# Substitutions in a minibinder against the archaeal protein DRP10_00435

The target sequence: MEVQKTKEGIRFKVKVQPKSSRNEFAGLYHDALKIKLTAQPLEGKANKALIDFLADWFGVKKSQVEIVSGQLSNIKIIKVIGDGSNLMKRIRELTSS

The starting binder: DPPKPFLPEKPGDVAEYHFEEEGRIIFVDVYYLGNGRYEIHIETEDGKVLRLRVSKKKIRTRKRAERLYRKYARKLLRSKKEVIEEEVN

Folding the sequences together gives this model.
């Protein structure tokens, strides 16, 4: 998985699987972080659930999590605003062997 | 460790694929709707999506399915639309 450290925080790709039994990280698919969500994709509910899930995981405010692209797709680019070094350390916990 | 089925066998299951088309990575999710009907989401890295509903006969083999996925991936890549919805009977 490629995670870009930026001056504002970090940026990375996710693949959302909606209509799942629970919200959870599900490893990598290609170069994207796979995230299962219970929410339906329609009406933006999956996007809200994704933001809430990631904000809780990173320990940041919901306003610090943005969907940069893919608002209507299961393939999304995510930006998390915050201390880039701490955020990198946190997300590497999901991809370390 | 058994190989995953080529197509989803029950509602709630998904078959996942990716491939390169026109120099870009394309993601494909295949959902079973019941009664021999499937919904296919073809998606680009920059967040464009084509949603396609098909009968099993159109994707009965891996070769038929791959040709169909690549055809609609090219349509998606060449479109200015962010979302395309199609049905193939």
């Amino acid at each position: 998985m490629e995670v870009q450290k930026t001056k504002e925080g970090i940026r990375f790709k996710v693949k959302v699987q909606p209509k799942s039994s629970r919200n959870e990280f599900a490893g990598l698919y290609h170069d994207a972080l796979k995230i299962k969500l219970t929410a339906q994709p329609l009406e933006g509910k999956a996007n809200k659930a994704l933001i809430d899930f990631l904000a809780d995981w990173f320990g940041v405010k919901k306003s610090q999590v943005e969907i940069v692209s893919g608002q209507l797709s299961n393939i999304k680019i995510i930006k998390v605003i915050g201390d880039g070094s701490n955020l990198m350390k946190r997300i590497r916990e999901l991809t370390s062997s | 460790d058994p190989p995953k089925p080529f197509l989803p066998e029950k509602p709630g299951d998904v078959a996942e694929y990716h491939f390169e088309e026109e120099g870009r990575i394309i993601f494909v999710d295949v959902y079973y709707l019941g009664n021999g009907r499937y919904e296919i989401h073809i998606e680009t890295e920059d967040g464009k999506v084509l949603r396609l509903r098909v009968s099993k006969k159109k994707i009965r083999t891996r070769k038929r399915a791959e040709r169909l996925y690549r055809k609609y991936a090219r349509k998606l890549l060449r479109s200015k639309k962010e979302v395309i919805e199609e049905e193939v009977n």

Our target is the UPF0235 protein DRP10_00435 from a Candidatus Aenigmatarchaeota archaeon, or possibly one domain of it, and our binder has 89 residues. Every structure and binding effect we discuss is predicted by computer, and none is measured.

The site spans strands and loops of the target. The strands contribute Lys13, Lys15, Gln17, Tyr29, Lys34, Lys36 and Ile75, and the loops add Pro18, His30, Asp31, Pro41 and the stretch from Gly70 to Asn74. We compare each variant with the parent, meaning the best design so far. At first that is the starting binder, which the model cannot place on the target with confidence.

## Aspartate in place of Glu16, tyrosine in place of Glu82

We begin with aspartate in place of the binder's Glu16 and tyrosine in place of its Glu82, and the variant underperforms in silico. The former shortens an acidic side chain on the first strand, and the latter trades a loop charge for an aromatic ring. Neither parent nor variant docks reliably, so we have no contacts with which to assign blame.

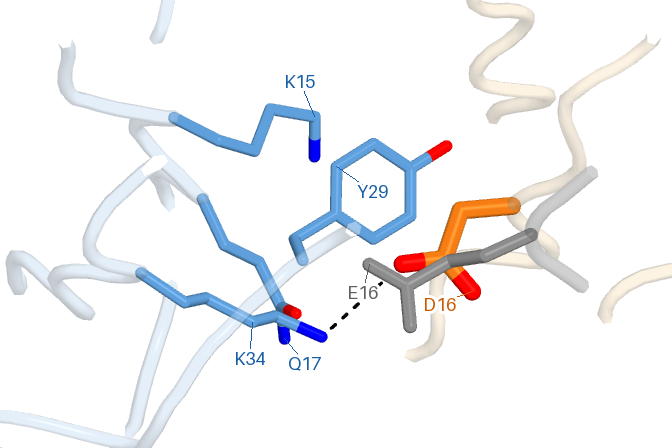
Aspartate in place of binder Glu16, with target Lys15, Gln17, Tyr29 and Lys34; in the close-ups, the old side chain is gray, the new one orange and the target's residues blue. Here and below, any dashes link polar atoms that lie close in one sampled model; a bond that most other predictions lack is treated as absent in the text.

## Tryptophan in place of Phe27, arginine in place of Glu43

With tryptophan in place of Phe27 and arginine in place of Glu43, the binder is less likely to bind, by the model. Its second strand receives a larger ring, and a charge on its third strand is reversed. The pose remains uncertain, and either substitution could be responsible.

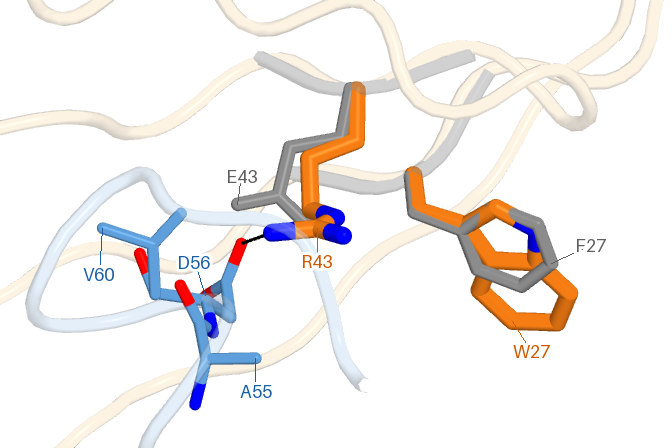
Tryptophan in place of binder Phe27 and arginine in place of Glu43, with target Ala55, Asp56 and Val60, the parent laid onto the variant's pose.

## Valine in place of Glu16, glutamine in place of Glu43

Next come valine in place of Glu16 and glutamine in place of Glu43, and predicted binding is reduced. Each removes a negative charge from a binder strand. Again there is no dependable complex to inspect, and we cannot separate their effects.

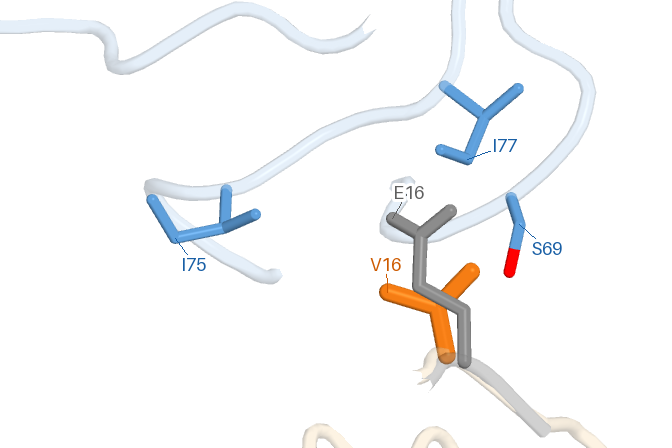
Valine in place of binder Glu16, with target Ser69, Ile75 and Ile77, the parent laid onto the variant's pose.

## Phenylalanine in place of Tyr17

Phenylalanine in place of Tyr17 leaves predicted binding essentially unchanged. This position on the binder's first strand keeps its ring and loses only a hydroxyl. With the placement unsettled before and after, we learn little, and we stay with the starting design.

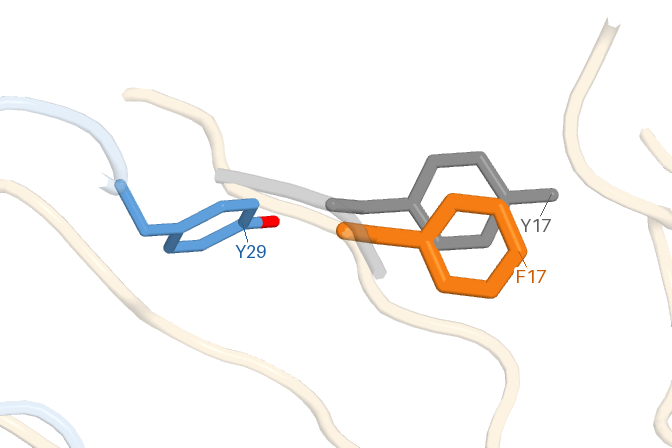
Phenylalanine in place of binder Tyr17, with target Tyr29.

## Threonine in place of Ile25, glutamine in place of Val49

A variant with threonine in place of Ile25 and glutamine in place of Val49 is expected to be a weaker binder. Hydrophobic side chains on the binder's second and fourth strands both become polar. That might cost packing within the binder or against the target, but without a trustworthy pose we cannot tell.

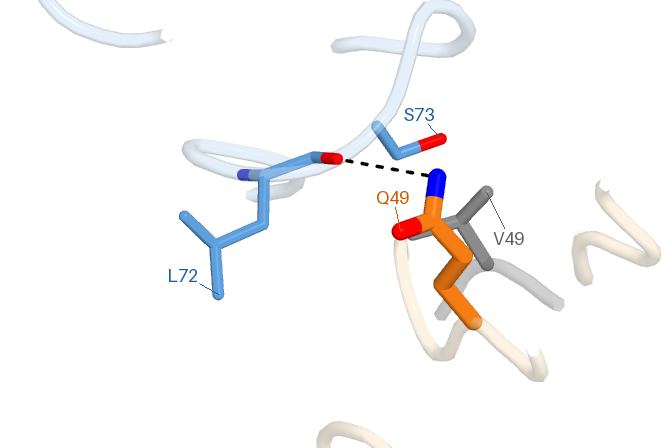
Glutamine in place of binder Val49, with target Leu72 and Ser73.

## Asparagine in place of Glu43

Now put asparagine in place of Glu43, on its own. The variant is far more likely to bind, by the model, and for the first time we have a confident complex. The binder's Asn43 hydrogen bonds to the target's Ser73 and rests against its Ile75.

Why might this work? A short, neutral amide can both donate and accept hydrogen bonds, which plausibly suits this uncharged stretch of the target better than a longer carboxylate does. Glutamine and arginine are also longer, though we have seen them here only alongside other substitutions. This variant becomes the parent.

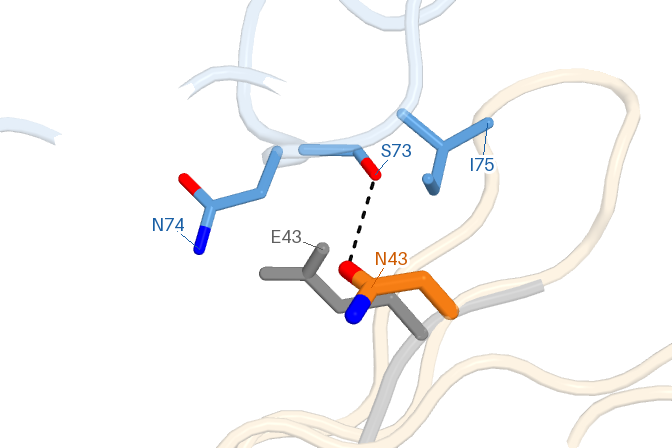
Asparagine in place of binder Glu43, with target Ser73, Asn74 and Ile75.

## Glutamine in place of Glu16

With glutamine in place of Glu16, predicted affinity decreases sharply. In the parent, the binder's Glu16 forms salt bridges with the target's Lys15 and Lys34, lies against Lys15 and Tyr29, and makes a backbone hydrogen bond to Tyr29. In the variant, the model no longer settles on a pose. Glutamine has nearly the same shape and the same backbone, so the missing negative charge is the likely cause.

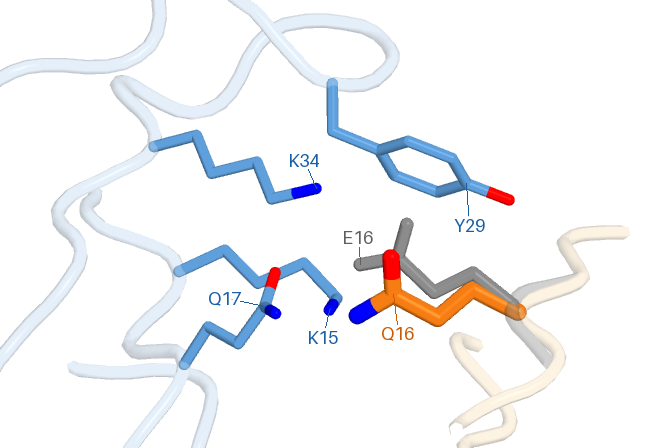
Glutamine in place of binder Glu16, with target Lys15, Gln17, Tyr29 and Lys34, the variant laid onto the parent's pose.

## Alanine in place of Val49

Alanine in place of Val49 underperforms the parent in silico. The binder's valine sits against the target's Ser73, and so does the alanine. Elsewhere, contacts actually appear: binder His18 makes a backbone hydrogen bond to target Tyr29, binder His41 meets target Leu42, and binder Asn43 bonds to the backbone of target Asn74. These contacts do not explain the decline, and we keep valine.

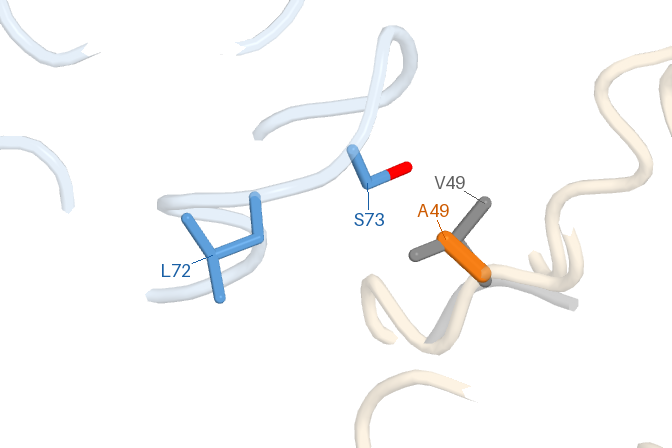
Alanine in place of binder Val49, with target Leu72 and Ser73.

## Phenylalanine in place of Val49

What about phenylalanine in place of Val49? Predicted binding is reduced. The ring reaches the target's Leu72 as well as Ser73, and the binder's His41 and Asn43 gain hydrogen bonds to target Asn74. However, binder Asp46 loses its backbone hydrogen bond to target Ser69, and binder Arg51 loses its bond to the backbone of target Leu72. Perhaps the bulky ring shifts the binder along this loop at a net cost. The parent still carries only the Asn43 substitution.

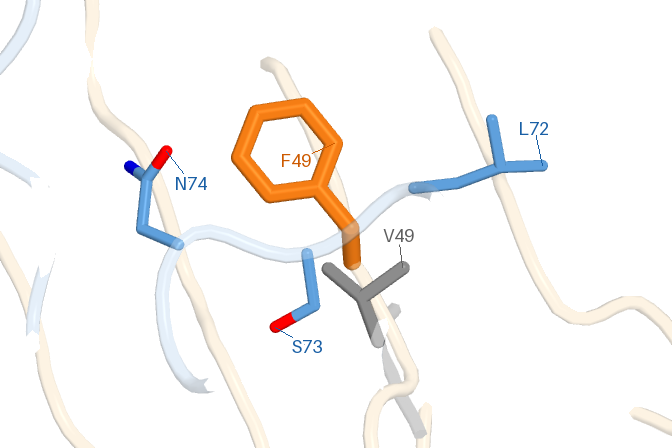
Phenylalanine in place of binder Val49, with target Leu72, Ser73 and Asn74.

## Proline in place of Val14, asparagine in place of Gly47

Here we have proline in place of Val14 and asparagine in place of Gly47, both in binder loops, and predicted affinity increases. Valine only grazes the target's Gln17, whereas proline packs against it. Glycine makes glancing contact with the target's Ser69, Gly70, Ser73 and Ile75. Asparagine nestles against target Gly70 and Leu72 and hydrogen bonds to the backbone of Gln71, Leu72 and Ser73. Loops often leave backbone groups exposed, and an amide is a natural partner for them.

The rest of the interface adjusts. Binder Asp13 gains a hydrogen bond to target Gln17 and a salt bridge with target Lys36, while binder His18 gains a backbone bond to target Tyr29. The binder's Asp29 and Tyr31 let go of target Asn74, and its Asn43 leaves target Ile75. We cannot divide the credit between the substitutions, and both go into the new parent.

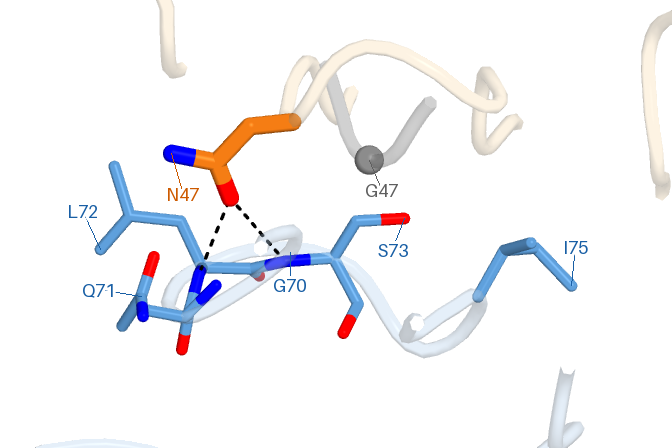
Asparagine in place of binder Gly47, with target Gly70, Gln71, Leu72, Ser73 and Ile75.

## Lysine in place of Glu16

Given lysine in place of Glu16, the design is expected to be a much weaker binder. The parent's glutamate pairs with the target's Lys15 and Lys34 and is seated against Tyr29. Lysine would bring a positive charge to that positive patch, and the variant has no reliable pose. Together with the glutamine result, this suggests that the target wants an acid here.

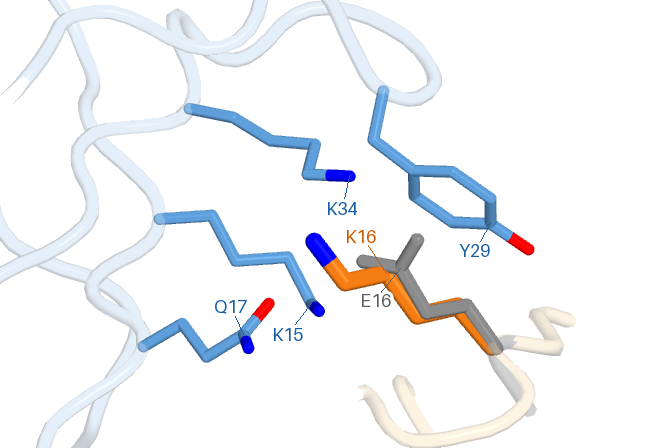
Lysine in place of binder Glu16, with target Lys15, Gln17, Tyr29 and Lys34, the variant laid onto the parent's pose.

## Glycine in place of Asp13

Glycine in place of Asp13 makes the design far less likely to bind, by the model. The binder's aspartate has a hydrogen bond to target Gln17 and a salt bridge with target Lys36, while glycine merely brushes target Pro18 and Lys19.

The losses spread to other binder residues: His18 gives up its backbone bond to target Tyr29, Phe27 its packing on target Lys15, and Asn43 its bond to target Ser73. Binder Asp29 does regain target Asn74. Glycine removes a charge and allows more backbone freedom, and either might unsettle the fit.

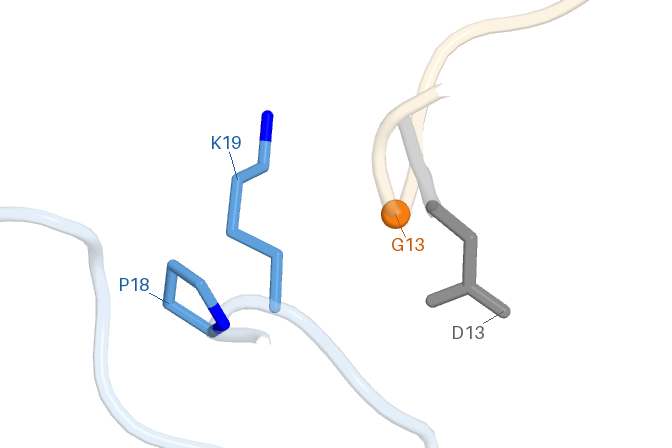
Glycine in place of binder Asp13, with target Pro18 and Lys19, the parent laid onto the variant's pose.

## Alanine in place of Val49, alongside Pro14 and Asn47

We return to alanine in place of Val49, and this variant outperforms its parent in silico. The binder's valine now only skims the target's Leu72, and alanine lightly touches Leu72 and Ser73. Binder Val83 comes to rest on target Leu72, while binder Asn43 and Asn47 lose their hydrogen bonds to target Ser73.

Notice that the same substitution has the opposite effect in the earlier parent. One reading is that, with Pro14 and Asn47 present, the binder sits differently, and a smaller side chain lets it close around the target's Leu72. We carry Ala49 forward.

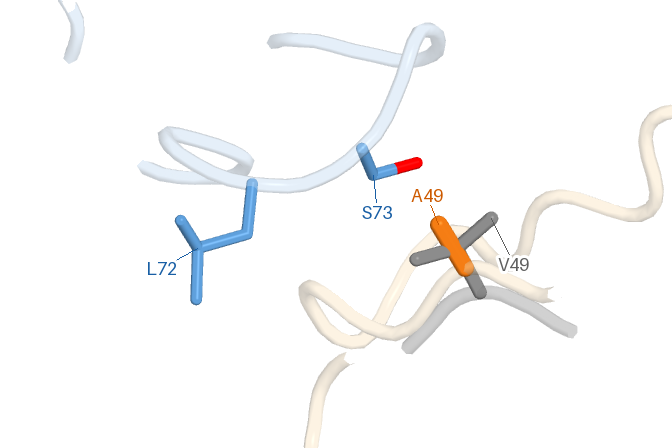
Alanine in place of binder Val49, with target Leu72 and Ser73.

## Phenylalanine in place of Tyr17, in the docked binder

With phenylalanine in place of Tyr17, predicted affinity stays about level. This time we can see a likely reason. Either residue of the binder hydrogen bonds to the target's Tyr29 through its own backbone, so the hydroxyl has no evident job at the interface. The parent keeps tyrosine.

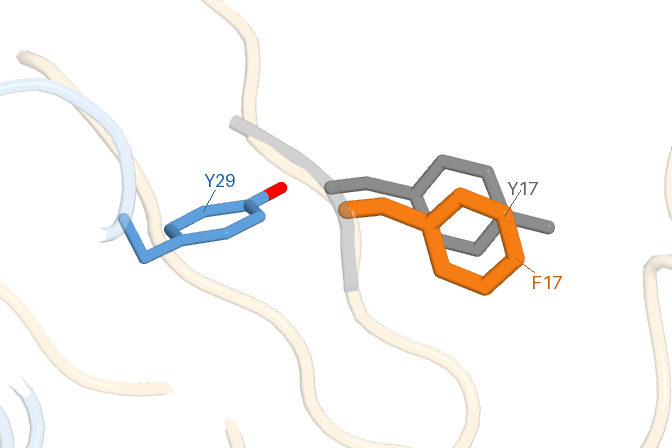
Phenylalanine in place of binder Tyr17, with target Tyr29.

## Aspartate in place of Gly12

Aspartate in place of Gly12 leaves the design about as likely to bind, by the model. This binder loop position goes from no steady contact to faint contact with the target's Gln17, Lys19 and Ser21. Meanwhile, binder Asp13 loses its links to target Gln17 and Lys36.

That should make us cautious about the glycine result at position 13, since those links can go at little predicted cost. Perhaps the new acid compensates, or perhaps the loop's shape matters more. We retain Gly12.

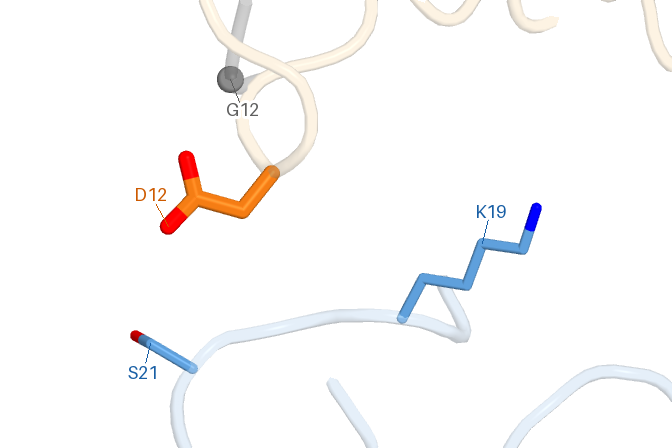
Aspartate in place of binder Gly12, with target Lys19 and Ser21.

## Lysine in place of Tyr31

Predicted binding is greatly reduced by lysine in place of Tyr31. The tyrosine, on the binder's second strand, has only marginal contact with the target's Gln17 and Pro18, yet the variant cannot be docked with confidence. So little contact does not account for so large an effect. The ring may support the binder's own structure, or a positive charge may be unwelcome near the target's lysines.

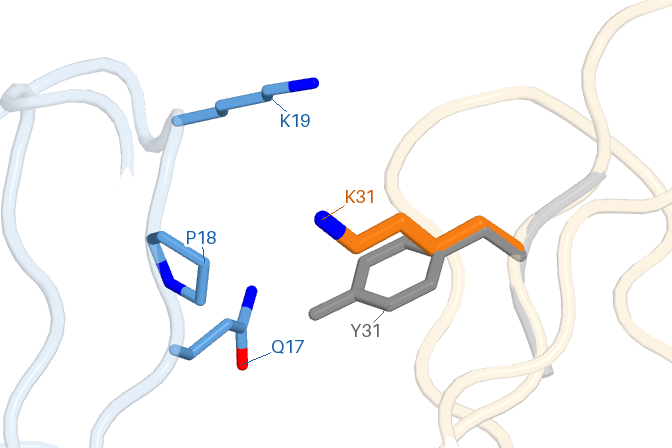
Lysine in place of binder Tyr31, with target Gln17, Pro18 and Lys19, the variant laid onto the parent's pose.

## Phenylalanine in place of Tyr69

With phenylalanine in place of Tyr69, predicted binding is practically unchanged. The position lies on the binder's second helix, and neither ring makes lasting contact with the target, which presumably explains the indifference. The parent stands.

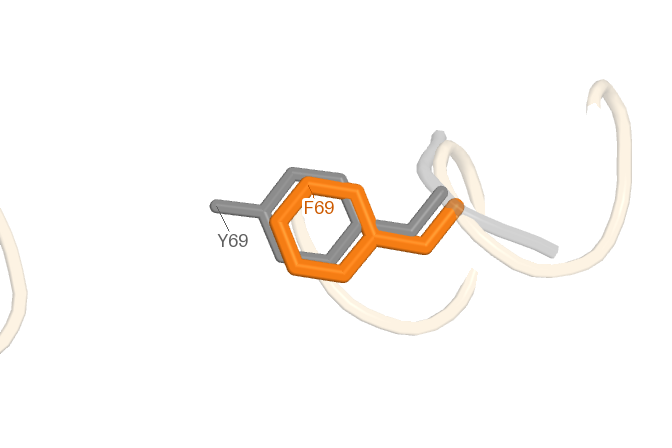
Phenylalanine in place of binder Tyr69, with no target residue close enough to be drawn.

## What this target wants from a binder

The best design overall carries Pro14, Asn43, Asn47 and Ala49. It has a confident modelled interface and is expected to be a far stronger binder than the starting design.

Its sequence: DPPKPFLPEKPGDPAEYHFEEEGRIIFVDVYYLGNGRYEIHINTEDNKALRLRVSKKKIRTRKRAERLYRKYARKLLRSKKEVIEEEVN

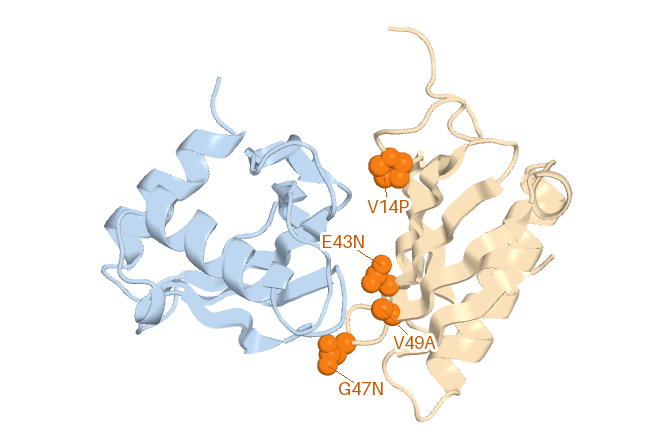
The whole final complex, with the target pale blue, the binder pale orange and the side chains that differ from the start as orange spheres.

The predictions favor, first, acids facing the target's lysines. The clearest case is binder Glu16, which pairs with target Lys15 and Lys34. The binder's Asp13, Asp29 and Glu45 meet target Lys36, Lys15 and Lys13, respectively, although Glu45 also lies close to the like charge of target Asp31.

Second, the modelled interface holds the target's Tyr29 through backbone hydrogen bonds from binder Glu16, Tyr17 and His18. Around it, binder His18, Ile25 and Phe27 pack on target His30, with Phe27 also covering target Lys15, Tyr29 and Ile75. These side chains are not tested individually, nor is binder Pro14, which rests on target Gln17.

Third, the predictions favor short, neutral amides along the target's loop from Gly70 to Asn74. Binder Asn43, the one substitution that alone brings a large predicted gain, bonds to the backbone of target Asn74, and binder Asn47 to that of Gln71 and Leu72. The backbone of binder Thr44 engages target Ser73, while binder Glu82 and Val83 pack on target Leu72. Alanine at binder position 49 is favored only in the design that already has Pro14 and Asn47.

As for what to avoid, the predictions argue against neutralizing or reversing the charge of binder Glu16, and against glycine at position 13, lysine at 31 and, in the one setting tried, phenylalanine at 49.